Antibody Fv variants against the killer suppression protein HigA

The target is the killer suppression protein HigA from Burkholderiales.

Target sequence: MGLEVAFRSKELRSTCESPAKAKRELGEGAAAALRRYLADLEAAETVAELVEMGLDFENCGSKVGLIRFGLSEGRHLYCEVNHQHVPMSGEAVDWSKVSRLKVIHIGGDL

Starting Fv, numbered sequentially along each chain: VH: EVTLKESGPALVKPTQTLTLTCTFSGFSLTKIADVVGWIRQPPGKALEWLANIFGDDGKYYNPSLKNRLTISKDTSKNQVVLTMTNMDPVDTATYYCARIYARKLDVWGQGTMVTVSS VL: DIQMTQSPSSLSASVGDRVTITCLASEDIGKWLAWYQQKPGKAPKLLIYAASYLQSGVPSRFSGSGSGTDYTLTISSLQPEDFATYYCQQYKSPPLTFGGGTKVEIK

Predicted starting complex, target first:
Amino acid sequence: MGLEVAFRSKELRSTCESPAKAKRELGEGAAAALRRYLADLEAAETVAELVEMGLDFENCGSKVGLIRFGLSEGRHLYCEVNHQHVPMSGEAVDWSKVSRLKVIHIGGDL
Amino acid sequence: EVTLKESGPALVKPTQTLTLTCTFSGFSLTKIADVVGWIRQPPGKALEWLANIFGDDGKYYNPSLKNRLTISKDTSKNQVVLTMTNMDPVDTATYYCARIYARKLDVWGQGTMVTVSS
Amino acid sequence: DIQMTQSPSSLSASVGDRVTITCLASEDIGKWLAWYQQKPGKAPKLLIYAASYLQSGVPSRFSGSGSGTDYTLTISSLQPEDFATYYCQQYKSPPLTFGGGTKVEIK
Repeated sequence: MGLEVAFRSKELRSTCESPAKAKRELGEGAAAALRRYLADLEAAETVAELVEMGLDFENCGSKVGLIRFGLSEGRHLYCEVNHQHVPMSGEAVDWSKVSRLKVIHIGGDL
Repeated sequence: EVTLKESGPALVKPTQTLTLTCTFSGFSLTKIADVVGWIRQPPGKALEWLANIFGDDGKYYNPSLKNRLTISKDTSKNQVVLTMTNMDPVDTATYYCARIYARKLDVWGQGTMVTVSS
Repeated sequence: DIQMTQSPSSLSASVGDRVTITCLASEDIGKWLAWYQQKPGKAPKLLIYAASYLQSGVPSRFSGSGSGTDYTLTISSLQPEDFATYYCQQYKSPPLTFGGGTKVEIK
């Protein structure tokens, strides 16, 4: 059992769930990176565990709980915390309690 | 407990096609997080990655060998099959299947030695 | 393709010695590096992943460090069961590639 991953739209879900569609829309390199990240998300139970697995993600300072993973050539997989209330430890997100994410964008900078 | 075991011929003649089967247990290879890979090791030499197959049937091959390799799975039998065409004596090696989880090769089969000679 | 260069190719050491093995990547691989131990006639066994994290069940005398292109496996106090060949492996991008190995022999 891993992180629960939701999608902002049917289009984003389709890109993530279809290797062929991802290759057509993103190109081979970005599609491969996306697949590996999705496998990582499914393997981890919390976002904190991704760090233990060796993943780097960037906090997007514009919104609490918005993070991104690099795909290629300035493109990213953007995810936001998908809990009713963002788990916090003081003023920072408590990533050890984040078990739900929503994919909101795949592409260039937001 | 996750286990994997390779099976196939010990001896293959040059130009023939090698078919290897990996039979696994302890996971179902139905989710993208579950991946099976094939790696080979010529006697006394370094390891060489051959191919991966994901639970969603995504497939990746070593580019140097991609025209020779085909990987497939049968999830109802808990098996992964690798075929490699046009075998040559330089392909003599121990062939391993392994589980990839969280990007790492965390459980390996015992390996099967394949000798290619006339 | 990312080439992995290990050094030394072999070394002799005594029980209790501190052993250091290095691995150089031909380009920046970040944290995407694993170390494996292989004994004669056996399959490789994962020791370290993400450059520095111990796989479950691996003794704490093993440690990994490094970033960018330079990585190190250290055995703080060599034990009789540690005489083996060690391989580094990058998993930043396909093709997945391994170092040439370092054989650790008893002196």

All structures and binding outcomes described here are computed predictions, and none has been measured in an experiment.

1. The replacement S93L in CDR-L3 of VL is computed to be unfavorable relative to the starting design. It exchanges a small hydroxyl-bearing side chain for a larger hydrophobic one. Neither Fv can be placed on the target with confidence, so no contact accounts for the difference. The starting design remains the parent, meaning the best design so far and the one from which each mutant is made.

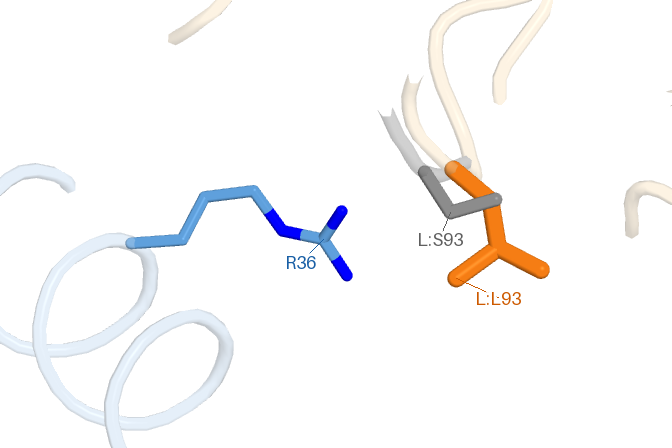
VL S93L is shown near target Arg36, with the old side chain in gray, the new one in orange and the target in blue. The close-ups each come from a single predicted structure, whose polar contacts are dashed; the text goes by what most predictions agree on, which may be fewer bonds.

2. With I32R in CDR-H1 of VH, predicted binding is weaker than for the parent. A branched hydrocarbon side chain gives way to a long, flexible and positively charged one. The binding mode is uncertain both before and after the replacement, which leaves the loss unexplained, and VH Ile32 is retained.

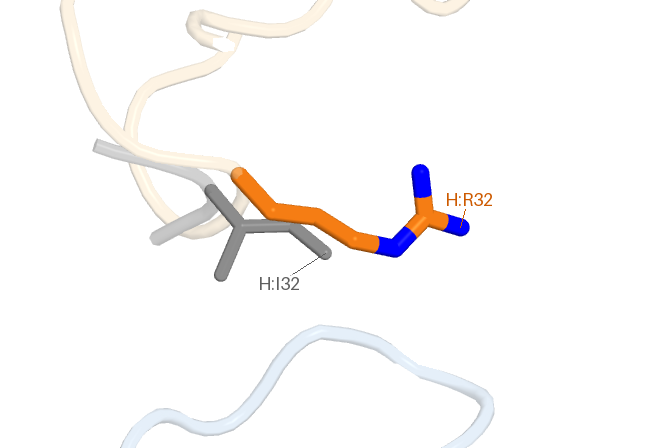
VH I32R is shown with the parent laid onto the mutant's pose, and no target residue is near enough to be drawn.

3. At the same VH position, I32F is predicted to be damaging. Phenylalanine keeps the site hydrophobic but introduces a broad, flat ring. There is again no reliable complex to interpret. Since both arginine and phenylalanine fare worse than isoleucine, the position may prefer a compact aliphatic side chain. The parent is unchanged.

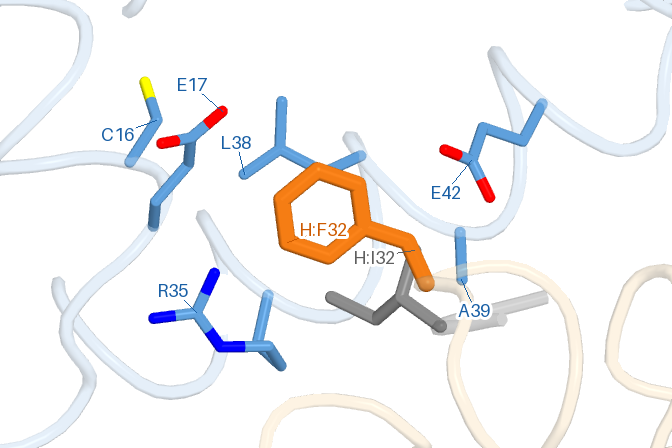
VH I32F is shown among target Cys16, Glu17, Arg35, Leu38, Ala39 and Glu42.

4. The replacement Y53R in CDR-L2 of VL is computed to be strongly favorable. Whereas the parent has no well-defined position on the target, the mutant does, with VL Arg53 lying against target Glu52 and forming a salt bridge to it. Tyrosine can donate a hydrogen bond to a carboxylate but cannot balance its charge as arginine does. The new ion pair plausibly helps anchor VL at this acidic, helical part of the target. This mutant becomes the parent.

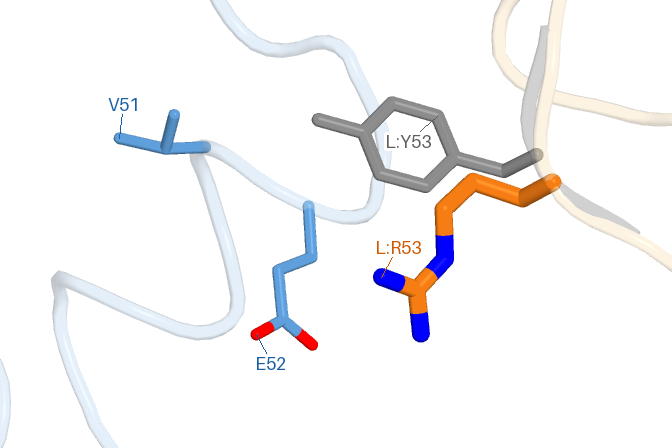
VL Y53R is shown beside target Val51 and Glu52.

5. For R103Y in CDR-H3 of VH, predicted binding is much weaker. In the parent, VH Arg103 rests against target Arg36 and Asp40 and forms a salt bridge with the aspartate, although this brings it close to the like charge of target Arg36. Tyrosine removes that possible repulsion along with the salt bridge, and the mutant no longer docks convincingly. Pairing with target Asp40 appears to be worth more than the neighboring positive charge costs. VH Arg103 stays.

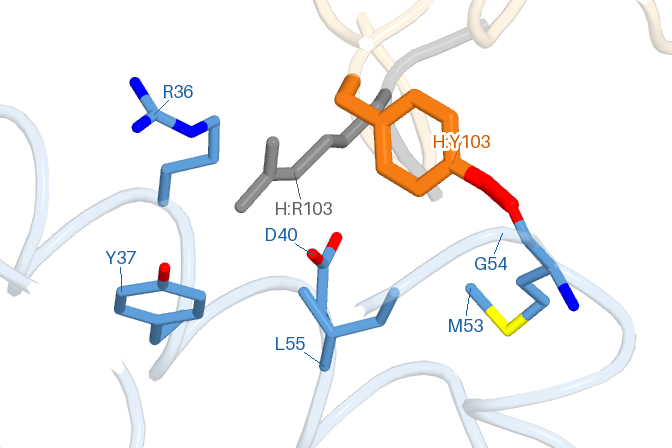
VH R103Y is shown with target Arg36, Tyr37, Asp40 and Met53 to Leu55.

6. A mutant combining D56Y in CDR-H2 of VH with Y91Q in CDR-L3 of VL is predicted to be severely damaging. The original residues engage adjacent arginines on a target helix: VH Asp56 forms a salt bridge with target Arg35, and the backbone of VL Tyr91 hydrogen-bonds to target Arg36. The mutant has no dependable binding mode. Tyrosine cannot supply the lost negative charge, and glutamine may support the CDR-L3 backbone less well than an aromatic ring. The effects cannot be separated here, and neither replacement is kept.

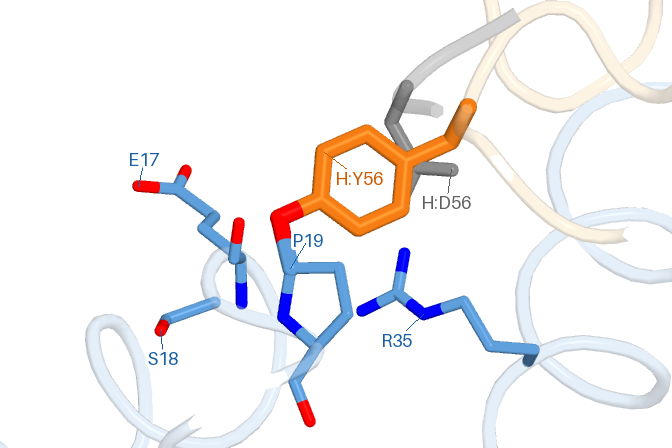
VH D56Y is shown with target Glu17, Ser18, Pro19 and Arg35.

7. The replacement A102G in CDR-H3 of VH is computed to be highly unfavorable. VH Ala102 sits against target Met53 in the parent, and without its methyl group the placement of the Fv becomes uncertain. Glycine probably gives up a small hydrophobic contact, and it may also loosen the loop that presents VH Arg103. The alanine is retained.

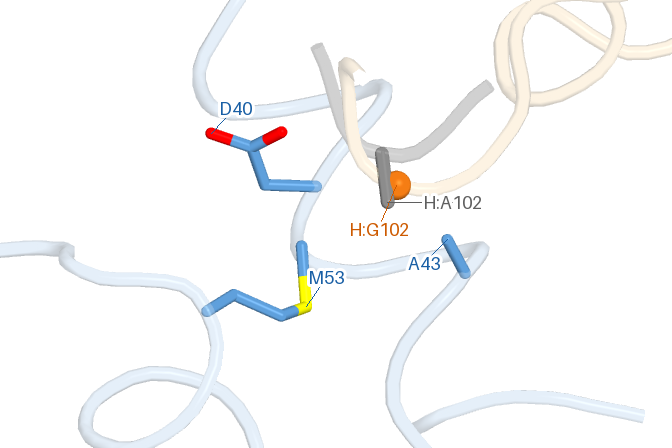
VH A102G is shown near target Asp40, Ala43 and Met53.

8. In CDR-H1 of VH, A33S is predicted to be tolerated, with essentially no change from the parent. VH Ala33 touches target Glu42 and hydrogen-bonds to it through the backbone. Serine preserves these interactions, adds a side-chain hydrogen bond to the same glutamate and reaches target Ala39 and Ala43. Elsewhere, VH Tyr60 loses contact with target Arg35. That loss, or the cost of removing water from the hydroxyl, may offset the gains. The replacement is not carried forward.

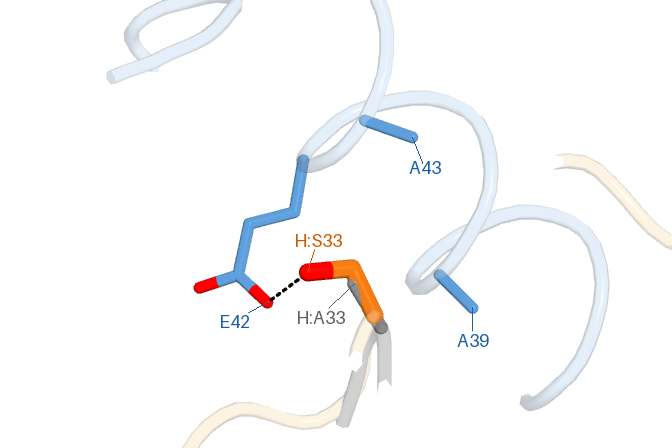
VH A33S is shown beside target Ala39, Glu42 and Ala43.

9. The VL replacements W32L in CDR-L1 and P94L in CDR-L3 are together predicted to be advantageous. VL Leu32 lies against the target loop at Gly54 and Leu55, as the tryptophan does in the parent, and VL Leu94 takes over the proline's contact with target Arg36. VH Tyr60 gains contact with target Lys23, while VL Lys31 loses its contact with target Gly54. Because the replaced residues keep their partners, the benefit may come from a better fit, through less bulk against the loop or a less constrained CDR-L3. Neither replacement can be credited alone, and both enter the new parent.

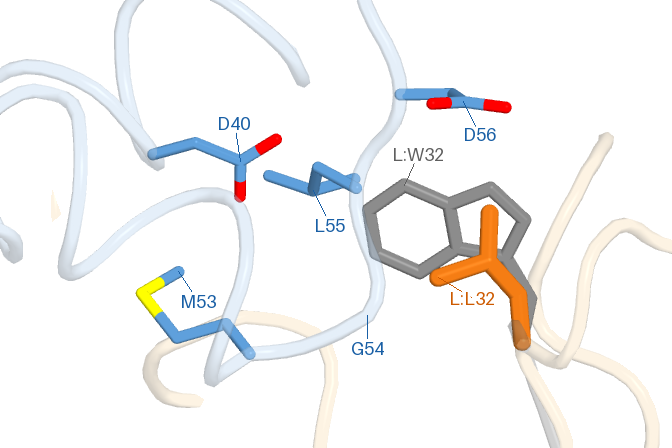
VL W32L is shown with target Asp40 and Met53 to Asp56.

10. The replacement K59E in CDR-H2 of VH leaves predicted binding about the same. Both the lysine and the glutamate hydrogen-bond to target Lys23 through their backbone. This interaction does not use the side chain, which probably explains why reversing the charge matters so little. The parent keeps VH Lys59.

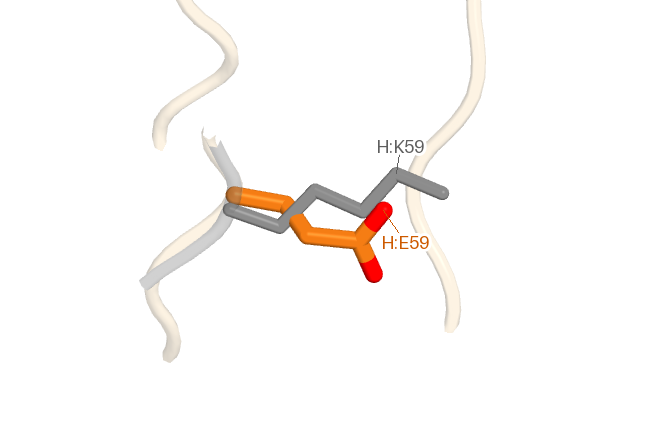
VH K59E is shown with no target residue close enough to be drawn.

11. Combining K31Y and I32G in CDR-H1 of VH is computed to be strongly unfavorable. In the parent, VH Lys31 leans on target Glu42. VH Ile32 fits against target Arg35, Leu38, Ala39 and Glu42 along one face of a helix, and its backbone hydrogen-bonds to that glutamate. The mutant cannot be positioned reliably. Glycine removes the side chain covering this patch, and tyrosine removes a positive charge near an acidic residue, so either replacement or both could be responsible. The parent is unchanged.

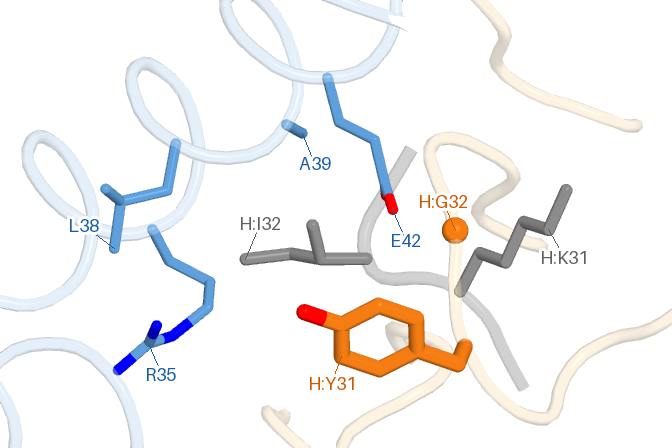
VH K31Y and I32G are shown with the mutant laid onto the parent's pose, beside target Arg35, Leu38, Ala39 and Glu42.

12. With G58L in CDR-H2 of VH, predicted binding is far weaker. VH Gly58 only grazes target Pro19, whereas leucine presses against both Pro19 and Arg35 of the target. At the same time, VH Phe54 loses contact with target Ala39, and VH Tyr60 with target Lys23 and Arg35. The bulky side chain seems to make its own contacts by displacing the aromatic residues around it. VH Gly58 is retained.

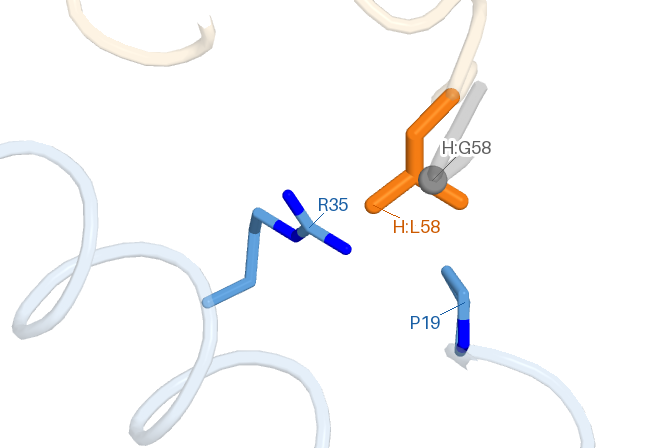
VH G58L is shown next to target Pro19 and Arg35.

13. The replacement D56E in CDR-H2 of VH is predicted to be highly damaging. Glutamate keeps the aspartate's salt bridge to target Arg35 and adds close packing against that residue, while VH Tyr60 loses contact with target Lys23. These modest differences do not explain so large an effect. The extra methylene may impose a less suitable geometry on the ion pair or the loop, but this is conjecture. The aspartate stays.

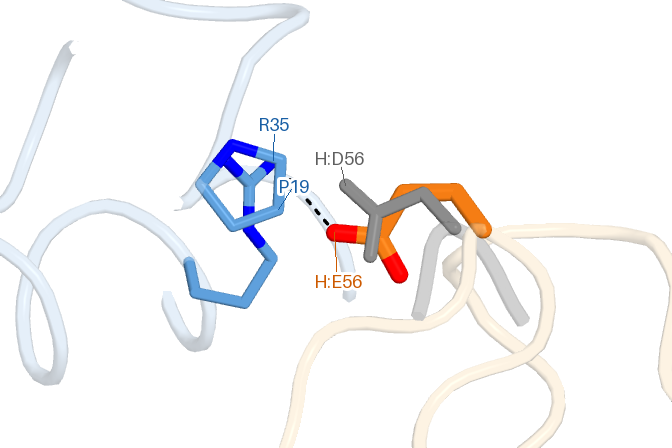
VH D56E is shown with target Pro19 and Arg35.

14. In CDR-H2 of VH, G58R is computed to be very unfavorable. The parent's glycine makes only glancing contact with target Pro19, and the arginine mutant yields no trustworthy complex. Taken with the leucine mutant, this suggests that the site has little room for a large side chain, whether charged or hydrophobic. Repulsion from target Arg35 could add to the penalty for arginine. The replacement is dropped.

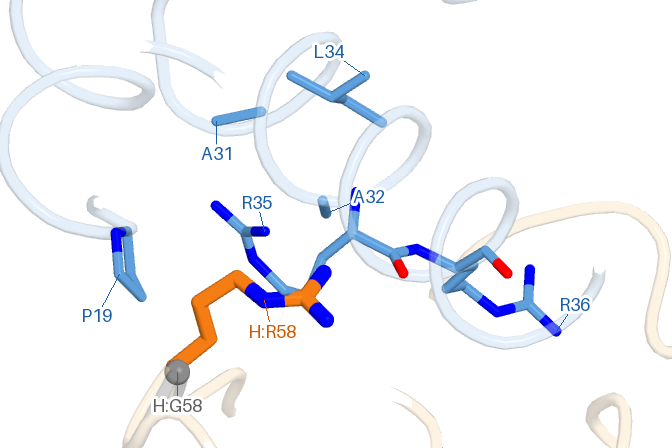
VH G58R is shown with the mutant laid onto the parent's pose, near target Pro19, Ala31, Ala32, Leu34, Arg35 and Arg36.

15. For I100E in CDR-H3 of VH, predicted binding is stronger. VH Ile100 has no consistent contact with the target, whereas glutamate forms a salt bridge with target Arg36. Since that arginine lies close to VH Arg103, the carboxylate may also ease the repulsion between the positive charges while leaving the pairing with target Asp40 intact. This mutant becomes the parent.

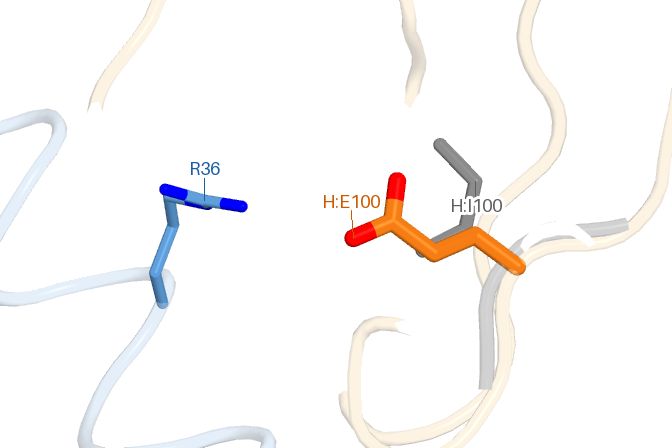
VH I100E is shown beside target Arg36.

16. The replacement L32Q in CDR-L1 of VL is predicted to be advantageous. Glutamine rests against target Gly54 and Leu55 just as leucine does, and no new hydrogen bond appears, so the contacts do not reveal the source of the gain. One possibility is that a polar amide suits the backbone and surrounding water of this target loop better than a hydrocarbon. VL Gln32 is carried into the new parent.

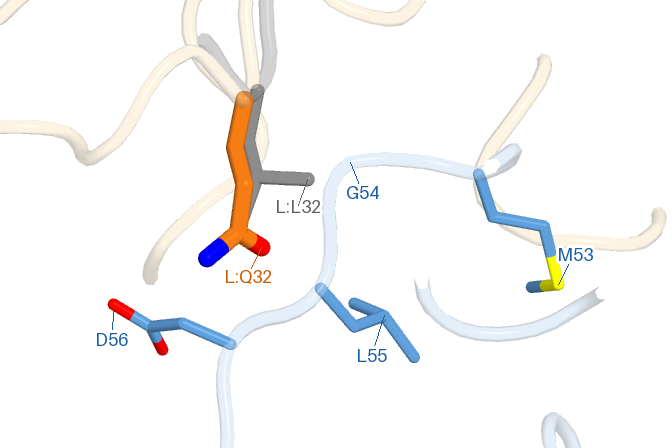
VL L32Q is shown with target Met53, Gly54, Leu55 and Asp56.

17. A VH mutant carrying Y60T in CDR-H2 and R103F in CDR-H3 is computed to be strongly unfavorable. In the parent, VH Tyr60 spans target Lys23, Ala32 and Arg35, while VH Arg103 lies against target Arg36, Asp40 and Leu55 and pairs with the aspartate. The mutant lacks a well-defined binding mode. Threonine is probably too short to cover the tyrosine's patch, and phenylalanine cannot form a salt bridge. The result agrees with that of VH R103Y, although the share due to each replacement is unknown. Neither is kept.

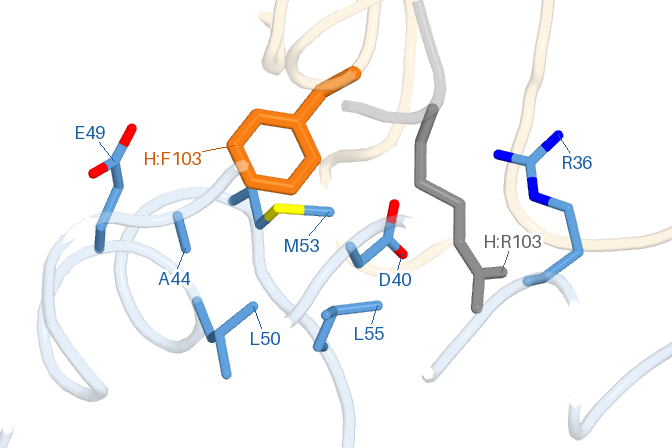
VH R103F is shown among target residues including Arg36, Asp40, Met53 and Leu55.

18. The replacement G58A in CDR-H2 of VH is predicted to be tolerated, faring about as well as the parent. Alanine turns the glycine's marginal contact with target Pro19 into packing against target Pro19 and Arg35. In exchange, target Lys23 loses its hydrogen bond with the VH Lys59 backbone and its contact with VH Tyr60. A methyl group apparently fits where leucine and arginine do not, but it brings no net gain, and the glycine is retained.

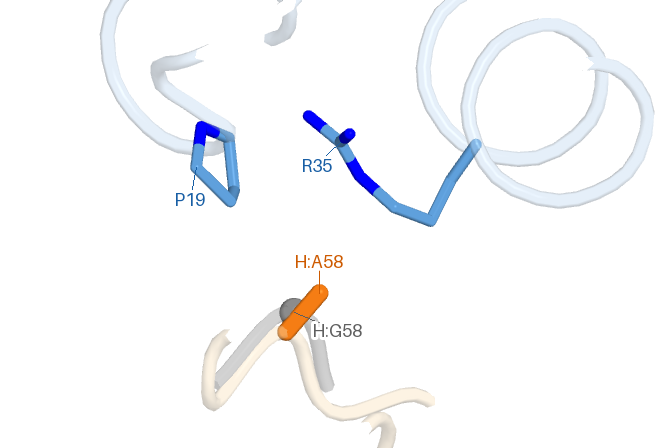
VH G58A is shown next to target Pro19 and Arg35.

The best design overall is mutant 16, whose predicted binding is far stronger than that of the starting Fv and whose interface is modelled with confidence. It differs from the start by I100E in VH and by W32Q, Y53R and P94L in VL.

Final Fv: VH: EVTLKESGPALVKPTQTLTLTCTFSGFSLTKIADVVGWIRQPPGKALEWLANIFGDDGKYYNPSLKNRLTISKDTSKNQVVLTMTNMDPVDTATYYCAREYARKLDVWGQGTMVTVSS VL: DIQMTQSPSSLSASVGDRVTITCLASEDIGKQLAWYQQKPGKAPKLLIYAASRLQSGVPSRFSGSGSGTDYTLTISSLQPEDFATYYCQQYKSLPLTFGGGTKVEIK

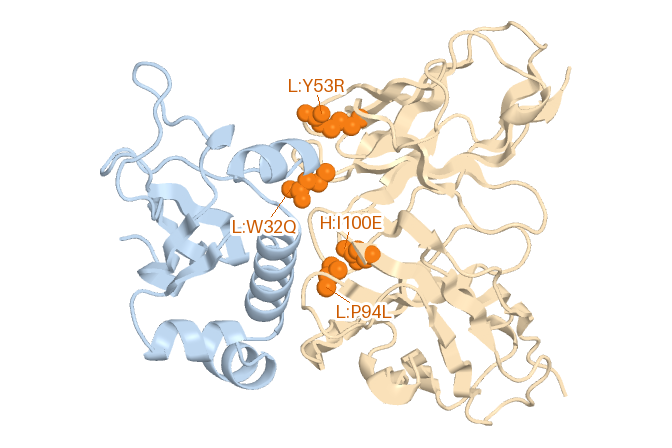
The whole final complex is shown with the target in pale blue, the Fv in pale orange and the side chains that differ from the start as orange spheres.

The predictions favor a binder that complements the charged residues on the HigA helices. VH Asp56 pairs with target Arg35, VH Glu100 with target Arg36, and VH Arg103 with target Asp40. Arginine is also favored at VL position 53. In the final model it lies against target Glu52 and hydrogen-bonds to its backbone, in place of the salt bridge seen earlier.

Around these charges, the favored side chains are a compact aliphatic one at VH Ile32, against the helix bearing target Leu38 and Ala39, and a small nonpolar one at VH Ala102, against target Met53. VH Phe54, Tyr60 and Tyr101 supply aromatic packing. In VL, glutamine is preferred to leucine at position 32, and Leu94 contacts target Arg36, although its separate contribution is untested. Backbone hydrogen bonds tie VH Ile32 and Ala33 to target Glu42, and VL Tyr91 and Lys92 to target Arg36.

In VH, the predictions disfavor aromatic replacements for Arg103, glycine at position 102, large side chains at position 58 and even the lengthening of Asp56 to glutamate. Serine at VH 33, alanine at VH 58 and glutamate at VH 59 are accommodated without benefit. Overall, they favor supplying a missing charge partner over adding bulk that disturbs the packing of neighboring residues.